# Side-chain swaps in an antibody Fv against a DUF4222 domain-containing protein

The target is a DUF4222 domain-containing protein from Enterobacterales: MSKLTAKQFNDKYLVGHTFIYQRSRFLRGGPTVRTLGRAKDEGERTIVEIDIHPYYIDIDTLNC

The starting binder is an antibody Fv with a heavy chain (HC) and a light chain (LC): VH: QVQLVQSGAEVKKPGSSVKVSCKASGYTFTDSYMHWVRQAPGQGLEWIGVIVPASGNTAYNQKFKGRATITADKSTSTAYMELSSLRSEDTAVYYCARLSSDDYSSPEVLDVWGQGTLVTVSS VL: QIQLTQSPSSLSASVGDRVTITCSASSSVYYMYWYQQKPGKAPKAWIYKNSNLASGVPSRFSGSGSGTDYTLTISSLQPEDFATYYCQQYDGRYYTFGGGTKVEIK

The two are predicted to dock like this:
Amino acid sequence: MSKLTAKQFNDKYLVGHTFIYQRSRFLRGGPTVRTLGRAKDEGERTIVEIDIHPYYIDIDTLNC
Amino acid sequence: QVQLVQSGAEVKKPGSSVKVSCKASGYTFTDSYMHWVRQAPGQGLEWIGVIVPASGNTAYNQKFKGRATITADKSTSTAYMELSSLRSEDTAVYYCARLSSDDYSSPEVLDVWGQGTLVTVSS
Amino acid sequence: QIQLTQSPSSLSASVGDRVTITCSASSSVYYMYWYQQKPGKAPKAWIYKNSNLASGVPSRFSGSGSGTDYTLTISSLQPEDFATYYCQQYDGRYYTFGGGTKVEIK
């Protein structure tokens, strides 16, 4: 299944949308975060700024 | 060059509606968000809302929810803001403004503004 | 929604003066933005993400601050700097503007 591009993510989610930041693929859940800007494609990754450390993360780590 | 051109000034009666247009050129319309901001005479800036032209998703300042409707026509690269149930305090210059064409480190700022549309509401 | 309070609402200064404008948020924000507006004109993006100057903004301008307290400083005021300056934030969904600070020639 193709991962979202930055454009697809930004079209779907307005800046400030709330997500669960899943740091581990083996453990369900994680902290609640909000995006602080629009996502951007950076090579094979799509990066977005969030309101907690590490601040710039792959959108694939975000769950609704 | 990026340009936003708005429709002309309007004089309206209380209780009526106004629809202001904002035609974009010089960039891909669906790649940026479009905001609407107003400014009453001699006063500051007040955010009305935003649209994502690609999806039609909107968000509104709570003050205007129920009265403001922001839309976009992708085929003409034109955004619209309609304000209903007009009152005299709605007299203002209405601006459209583009959220910057973004990259990972670029600004989340309103970088291009339309020329403004004066809407006067009087009895 | 987060409220932004700018101070002063207006000021008079002479060419060459150092000018400082403050913006206080009712709760902590991540990024403050600043716009310059001249009479009869649309606002212009001026400072983004606290301290970064927009394209074409002279280096005599600077932005600083964090949390709730932010400033815009003009190190040596020039005739073209007479304008109203607005701070702006977004809390992830809503944009809010400060009330503006009008900078006038003495």

Binder residues are marked HC or LC and numbered sequentially along each chain. The site includes a helical stretch of the target bearing Lys7, Asn10 and Asp11, the loop residues Tyr13 to Val15, and another loop running from Leu36 to Arg38. The HC covers the helix and the target's Leu14 and Arg38, while the LC reaches its Val15, Leu36, Glu49 and Asp51.

All structures here are computed, and each effect comes from comparing predicted interfaces rather than from measurement.

## Design 1: HC V52I

HC Val52, in CDR-H2, rests against the target's Asp11 and Leu14. Isoleucine keeps its branched shape and adds a carbon. The V52I variant will presumably bind on par with the starting Fv, which remains the working design.

Isoleucine meets the same target residues. Valine probably already supplies the nonpolar surface this spot can use.

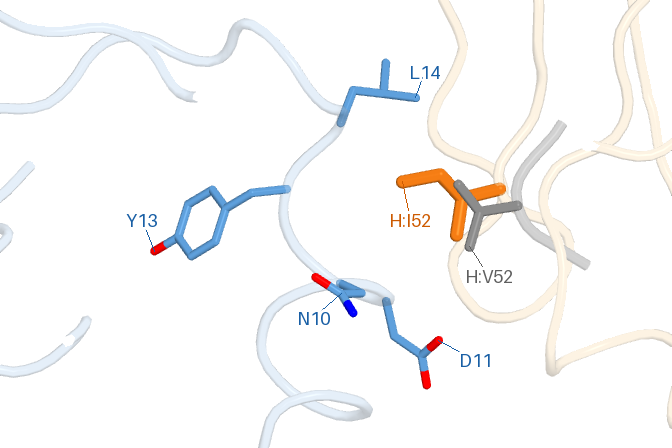
HC V52I is shown with the old side chain in gray, the new one in orange, and target Asn10, Asp11, Tyr13 and Leu14 in blue. Each close-up shows one of several predicted models, with close polar atoms joined by dashes; only those that persist from model to model count as bonds in the text.

## Design 2: LC G92S

LC Gly92, in CDR-L3, only grazes the target's Val15, Gly16 and Arg34. Serine adds a small polar side chain. The predicted effect of G92S on binding is a probable improvement, and the swap enters the working design.

Serine makes just a faint contact with target Gly16, so the contacts do not explain the gain. Any effect on the loop's shape may depend on the surrounding residues.

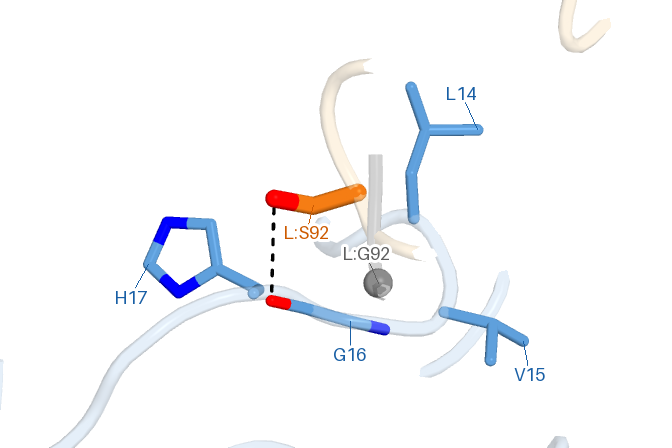
LC G92S is shown near target Leu14, Val15, Gly16 and His17, with the old binder laid onto the new pose.

## Design 3: HC S100E

HC Ser100, in CDR-H3, hydrogen-bonds through its backbone to target Arg38. Glutamate brings a negative charge near that arginine. Under S100E, predicted binding is worse, and the working design keeps serine.

The backbone bond disappears and glutamate hardly engages Arg38. New hydrogen bonds from LC Tyr90 and LC Arg93 to the backbone of target Val15 do not compensate. A long side chain may fit poorly here, even when its charge looks complementary.

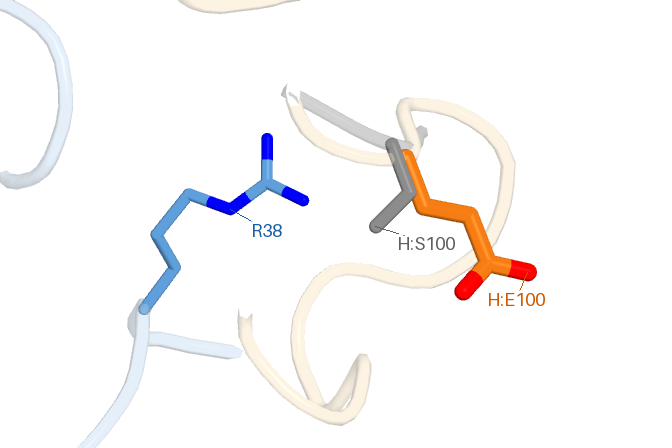
HC S100E is shown beside target Arg38.

## Design 4: HC Y33N

HC Tyr33, in CDR-H1, hydrogen-bonds to the backbone of target Asn10 and Tyr13 and lies against Asn10, Leu14 and Arg38. Asparagine is also polar, but much shorter. The binder carrying Y33N is predicted to underperform the working design, so tyrosine stays.

The asparagine cannot be placed reliably, leaving its contacts unknown. Tyrosine's value plausibly lies in its geometry: a ring that spans both target loops, tipped by a hydroxyl that can reach the backbone.

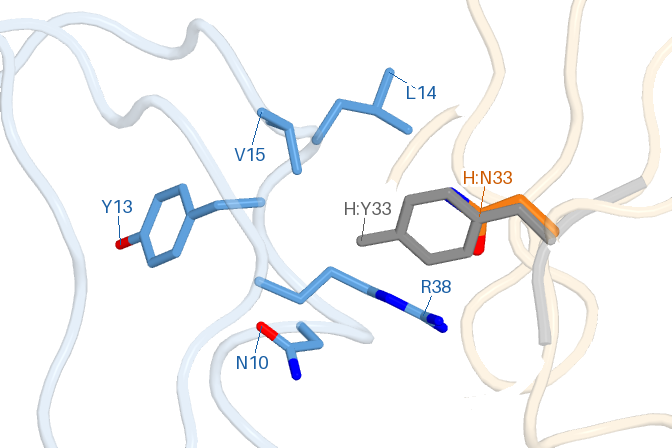
HC Y33N is shown among target Asn10, Tyr13, Leu14, Val15 and Arg38.

## Design 5: LC Y30H + LC Y90Q

LC Tyr30, in CDR-L1, leans on target Leu36, and LC Tyr90, in CDR-L3, on target Val15. Both give way to smaller polar residues. Y30H + Y90Q, applied to the working design, yields a binder predicted to be tighter, and both swaps are carried forward.

Histidine keeps the Leu36 contact, reaches target Asp51 and hydrogen-bonds to its backbone. Glutamine finds no consistent partner in this design. The histidine's new bond is a plausible source of the gain, but the swaps arrive together, so neither can take the credit alone.

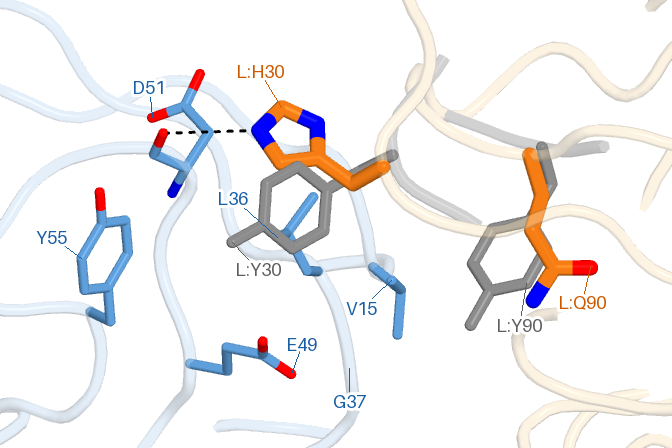
LC Y30H + LC Y90Q is shown with target Val15, Leu36, Gly37, Glu49, Asp51 and Tyr55.

## Design 6: LC H30K

LC His30 now touches target Leu36 and Asp51 and bonds to the latter's backbone. Lysine offers a positive charge near that acidic residue. In the computed comparison, H30K hurts binding, and histidine is retained.

Lysine holds on to Leu36 but loses Asp51, hydrogen bond included. This suggests that a compact ring with a well-placed polar atom serves better here than a charge on a flexible chain.

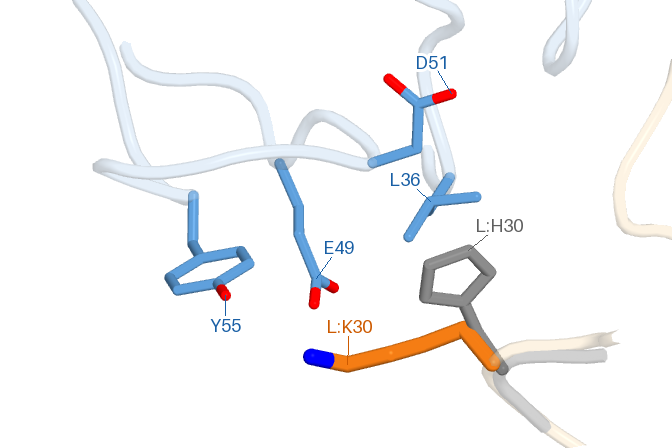
LC H30K is shown with target Leu36, Glu49, Asp51 and Tyr55.

## Design 7: HC S100K

HC Ser100, whose backbone bonds to target Arg38, changes this time to lysine. The S100K variant is expected to bind more weakly than the working design and is set aside.

The backbone bond survives, and LC Arg93 even gains a contact with target Leu14, so the contacts offer no clear cause. Repulsion from Arg38 may contribute, but since glutamate also fares worse, the simpler inference is that this position prefers a small, uncharged residue.

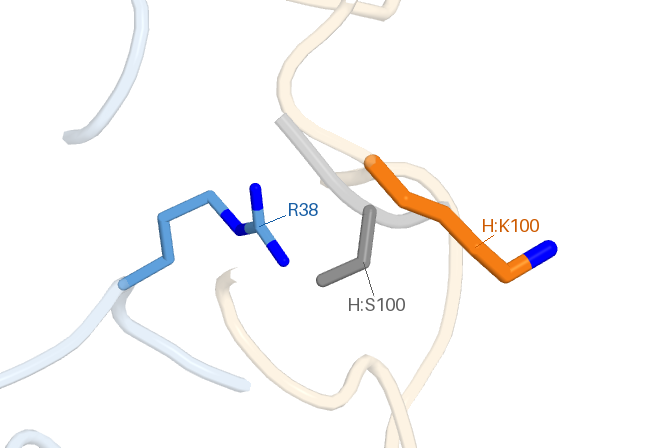
HC S100K is shown beside target Arg38.

## Design 8: HC L99I

HC Leu99, in CDR-H3, sits against target Arg38. Isoleucine has the same size but branches closer to the backbone. The prediction for L99I is a probable wash, and leucine stays.

Isoleucine preserves the Arg38 contact. Although arginine is charged, its carbon stem and flat end can rest on nonpolar neighbors, and either isomer seems to give that support.

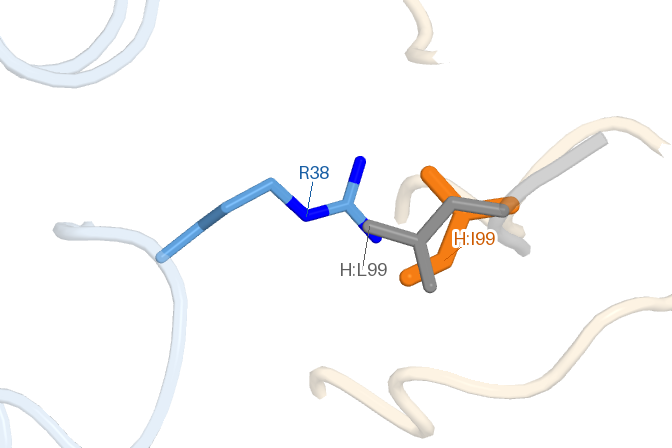
HC L99I is shown next to target Arg38.

## Design 9: LC S92G

LC Ser92 lightly brushes target Gly16 and Arg34. This swap restores glycine, now in the company of LC His30 and LC Gln90. Under S92G, modelled binding is better, and glycine returns to the working design.

Glycine itself only skims target Val15, Gly16 and Arg34. Nearby, however, LC Gln90 gains a hydrogen bond to the Val15 backbone, and LC Arg93 settles against target Leu14. Glycine's flexibility may let the loop seat differently once glutamine is present. Serine is favored in the earlier setting and glycine in this one, so a position's preference can change with its neighbors.

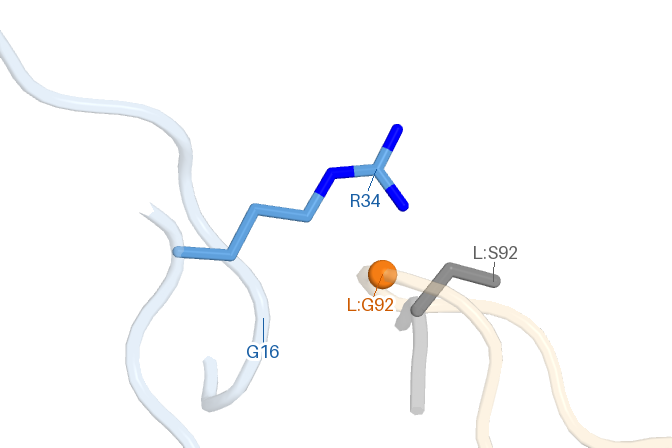
LC S92G is shown with target Gly16 and Arg34.

## Design 10: HC S32Y

HC Ser32, in CDR-H1, makes only glancing contact with target Arg38. Tyrosine introduces a ring of the kind that often stacks with arginine. Carrying S32Y, the binder is predicted to fall short of the working design, which keeps serine.

Tyrosine engages Arg38 no more than serine does. The contacts leave the loss unexplained, though the added bulk may be awkward for the loop.

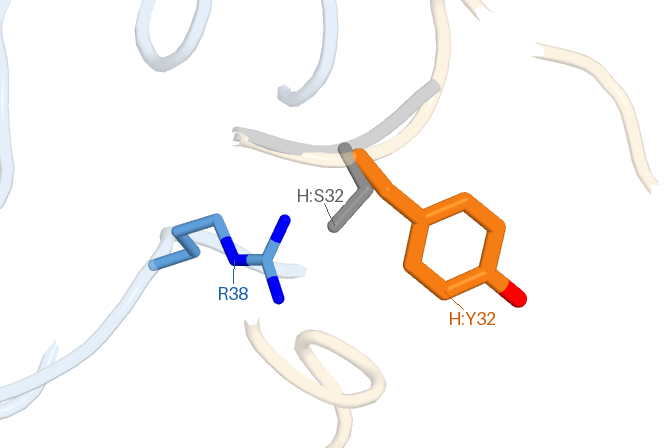
HC S32Y is shown near target Arg38.

## Design 11: LC D91R

LC Asp91, in CDR-L3, forms a salt bridge with target Arg34. Arginine reverses the charge and lengthens the side chain. Applied to the working design, D91R yields what is predicted to be a looser binder, so aspartate remains.

The new arginine has no stable contact with the target. The likely cost is the lost salt bridge, perhaps compounded by repulsion between like charges.

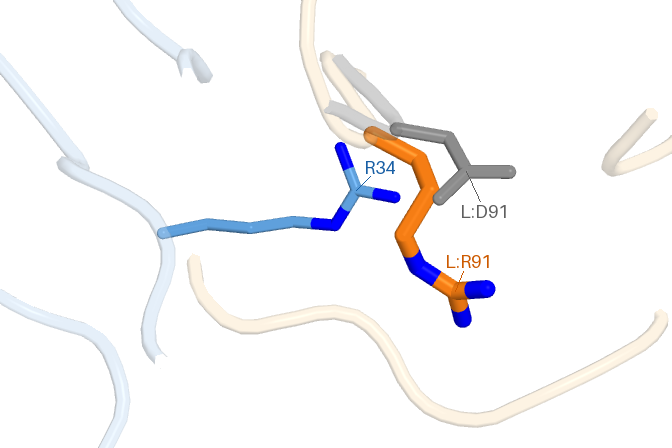
LC D91R is shown beside target Arg34.

## Design 12: HC Y33W + HC V52I

HC Tyr33 bonds to the backbone of target Asn10 and Tyr13 and contacts Asn10, Leu14 and Arg38, while HC Val52 meets target Asp11 and Leu14. Both side chains grow. When evaluated, Y33W + V52I hurts predicted binding, and neither swap is kept.

Tryptophan spreads onto target Tyr13 and Val15 and keeps the Asn10 bond, but loses the bond to Tyr13. Isoleucine's contacts match valine's. Elsewhere, HC Asn57 and LC Gln90 lose their bonds to the backbone of target Asp11 and Val15, respectively, and LC Arg93 leaves target Gly16. Since V52I alone is neutral, albeit in an earlier background, tryptophan is the likelier cause. Its broader ring may nudge neighboring hydrogen bonds out of alignment.

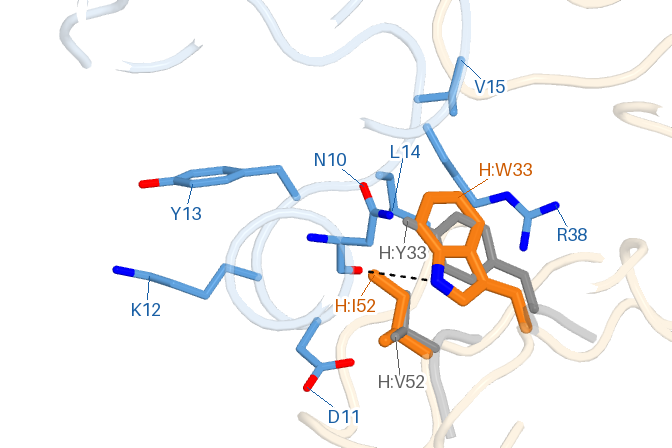
HC Y33W + HC V52I is shown with target Asn10 through Val15 and Arg38.

## Design 13: HC L99G

HC Leu99 lies alongside target Arg38, and glycine removes its side chain altogether. The L99G variant is expected to bind far more weakly than the working design, so leucine is kept.

Glycine scarcely reaches Arg38, and the effect spreads. HC Ser100 loses its bond to that arginine, and HC Glu108 loses both its bond to the Arg38 backbone and its contact with target Gly37. A new backbone bond from HC Asp31 to Arg38 does not make up the difference. Given that isoleucine is tolerated, nonpolar bulk here probably holds CDR-H3 and the arginine in register.

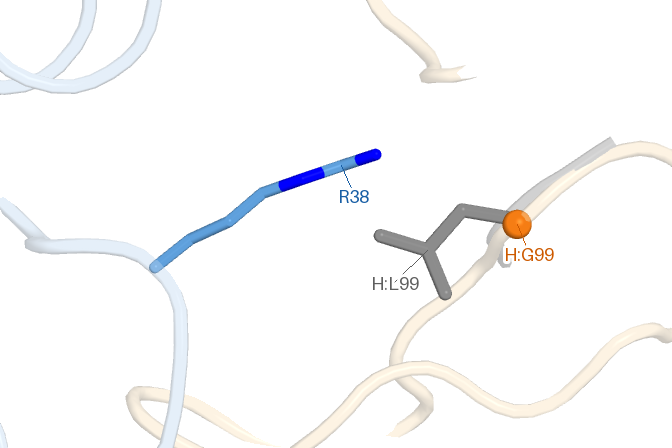
HC L99G is shown with target Arg38.

## Design 14: HC D31W

HC Asp31, in CDR-H1, makes a salt bridge with target Lys7. Tryptophan replaces the charge with a large ring system. The computed verdict on D31W is a probable wash, and the working design keeps aspartate.

Tryptophan lies against Lys7, so the new packing may roughly repay the lost ion pair. Lysine, with its long carbon chain and charged tip, can suit either kind of partner.

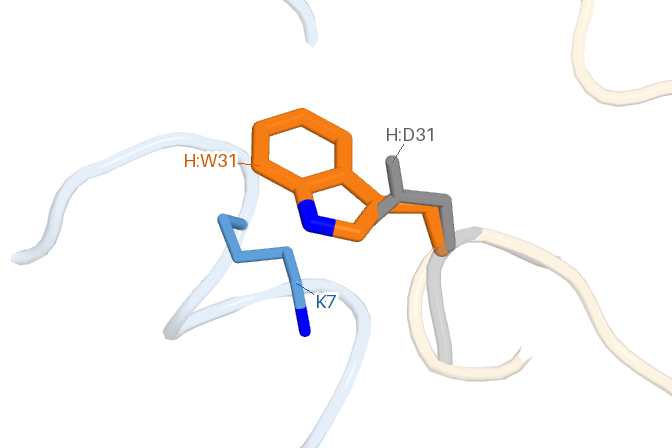
HC D31W is shown beside target Lys7.

## Design 15: HC A54H + HC A59M

In CDR-H2, HC Ala54 nestles against target Asp11, and HC Ala59 just reaches target Leu14. Both receive larger side chains. Under A54H + A59M, predicted binding is far worse, and both alanines stay.

Locally, histidine adds a hydrogen bond to Asp11 and methionine makes fuller contact with Leu14. However, LC Tyr31 loses target Leu36, LC Gln90 loses its bond to target Val15, and LC Arg93 loses Leu14. The extra HC bulk may shift the target away from the LC, though the effects of the two swaps cannot be separated.

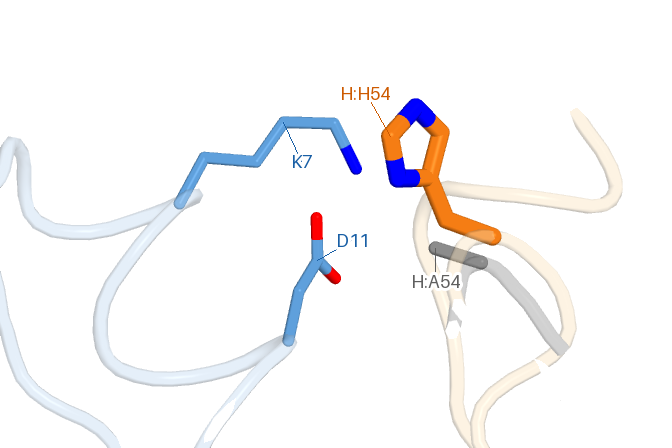
HC A54H is shown with target Lys7 and Asp11.

## The final design: LC Y30H + LC Y90Q

The best of the series is design 9: VH: QVQLVQSGAEVKKPGSSVKVSCKASGYTFTDSYMHWVRQAPGQGLEWIGVIVPASGNTAYNQKFKGRATITADKSTSTAYMELSSLRSEDTAVYYCARLSSDDYSSPEVLDVWGQGTLVTVSS VL: QIQLTQSPSSLSASVGDRVTITCSASSSVHYMYWYQQKPGKAPKAWIYKNSNLASGVPSRFSGSGSGTDYTLTISSLQPEDFATYYCQQQDGRYYTFGGGTKVEIK

With LC position 92 back at glycine, it differs from the start only by LC Y30H + LC Y90Q. It is predicted to bind far better than the starting Fv, with moderate confidence in the modelled interface.

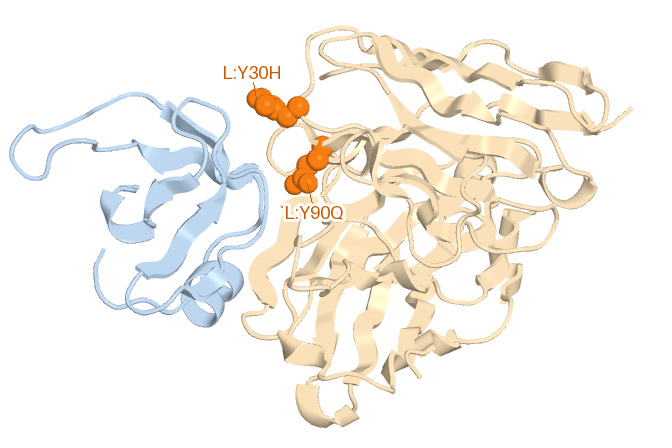
The whole final complex is shown with the target in pale blue, the binder in pale orange, and side chains that differ from the start as orange spheres.

## What this target wants from a binder

The predictions favor a close fit around target Arg38: a branched nonpolar residue at HC 99, a small serine at HC 100, and HC Glu108 supplying a salt bridge. Tyrosine is favored at HC 33, where it links that region to the target's Asn10, Tyr13 and Leu14. Valine or isoleucine serves at HC 52, and aspartate or tryptophan at HC 31.

On the LC, they favor His30 together with Gln90, which bond to the backbone of target Asp51 and Val15, respectively. In that setting glycine is preferred at LC 92, and LC 91 does better with an acid facing target Arg34.

The predictions argue most strongly against stripping the side chain from HC 99 or enlarging HC 54 and 59 together. They also disfavor long charged residues at HC 100, tyrosine at HC 32, lysine at LC 30 and arginine at LC 91. An added local contact appears worthwhile only when both chains keep their existing hold on the target.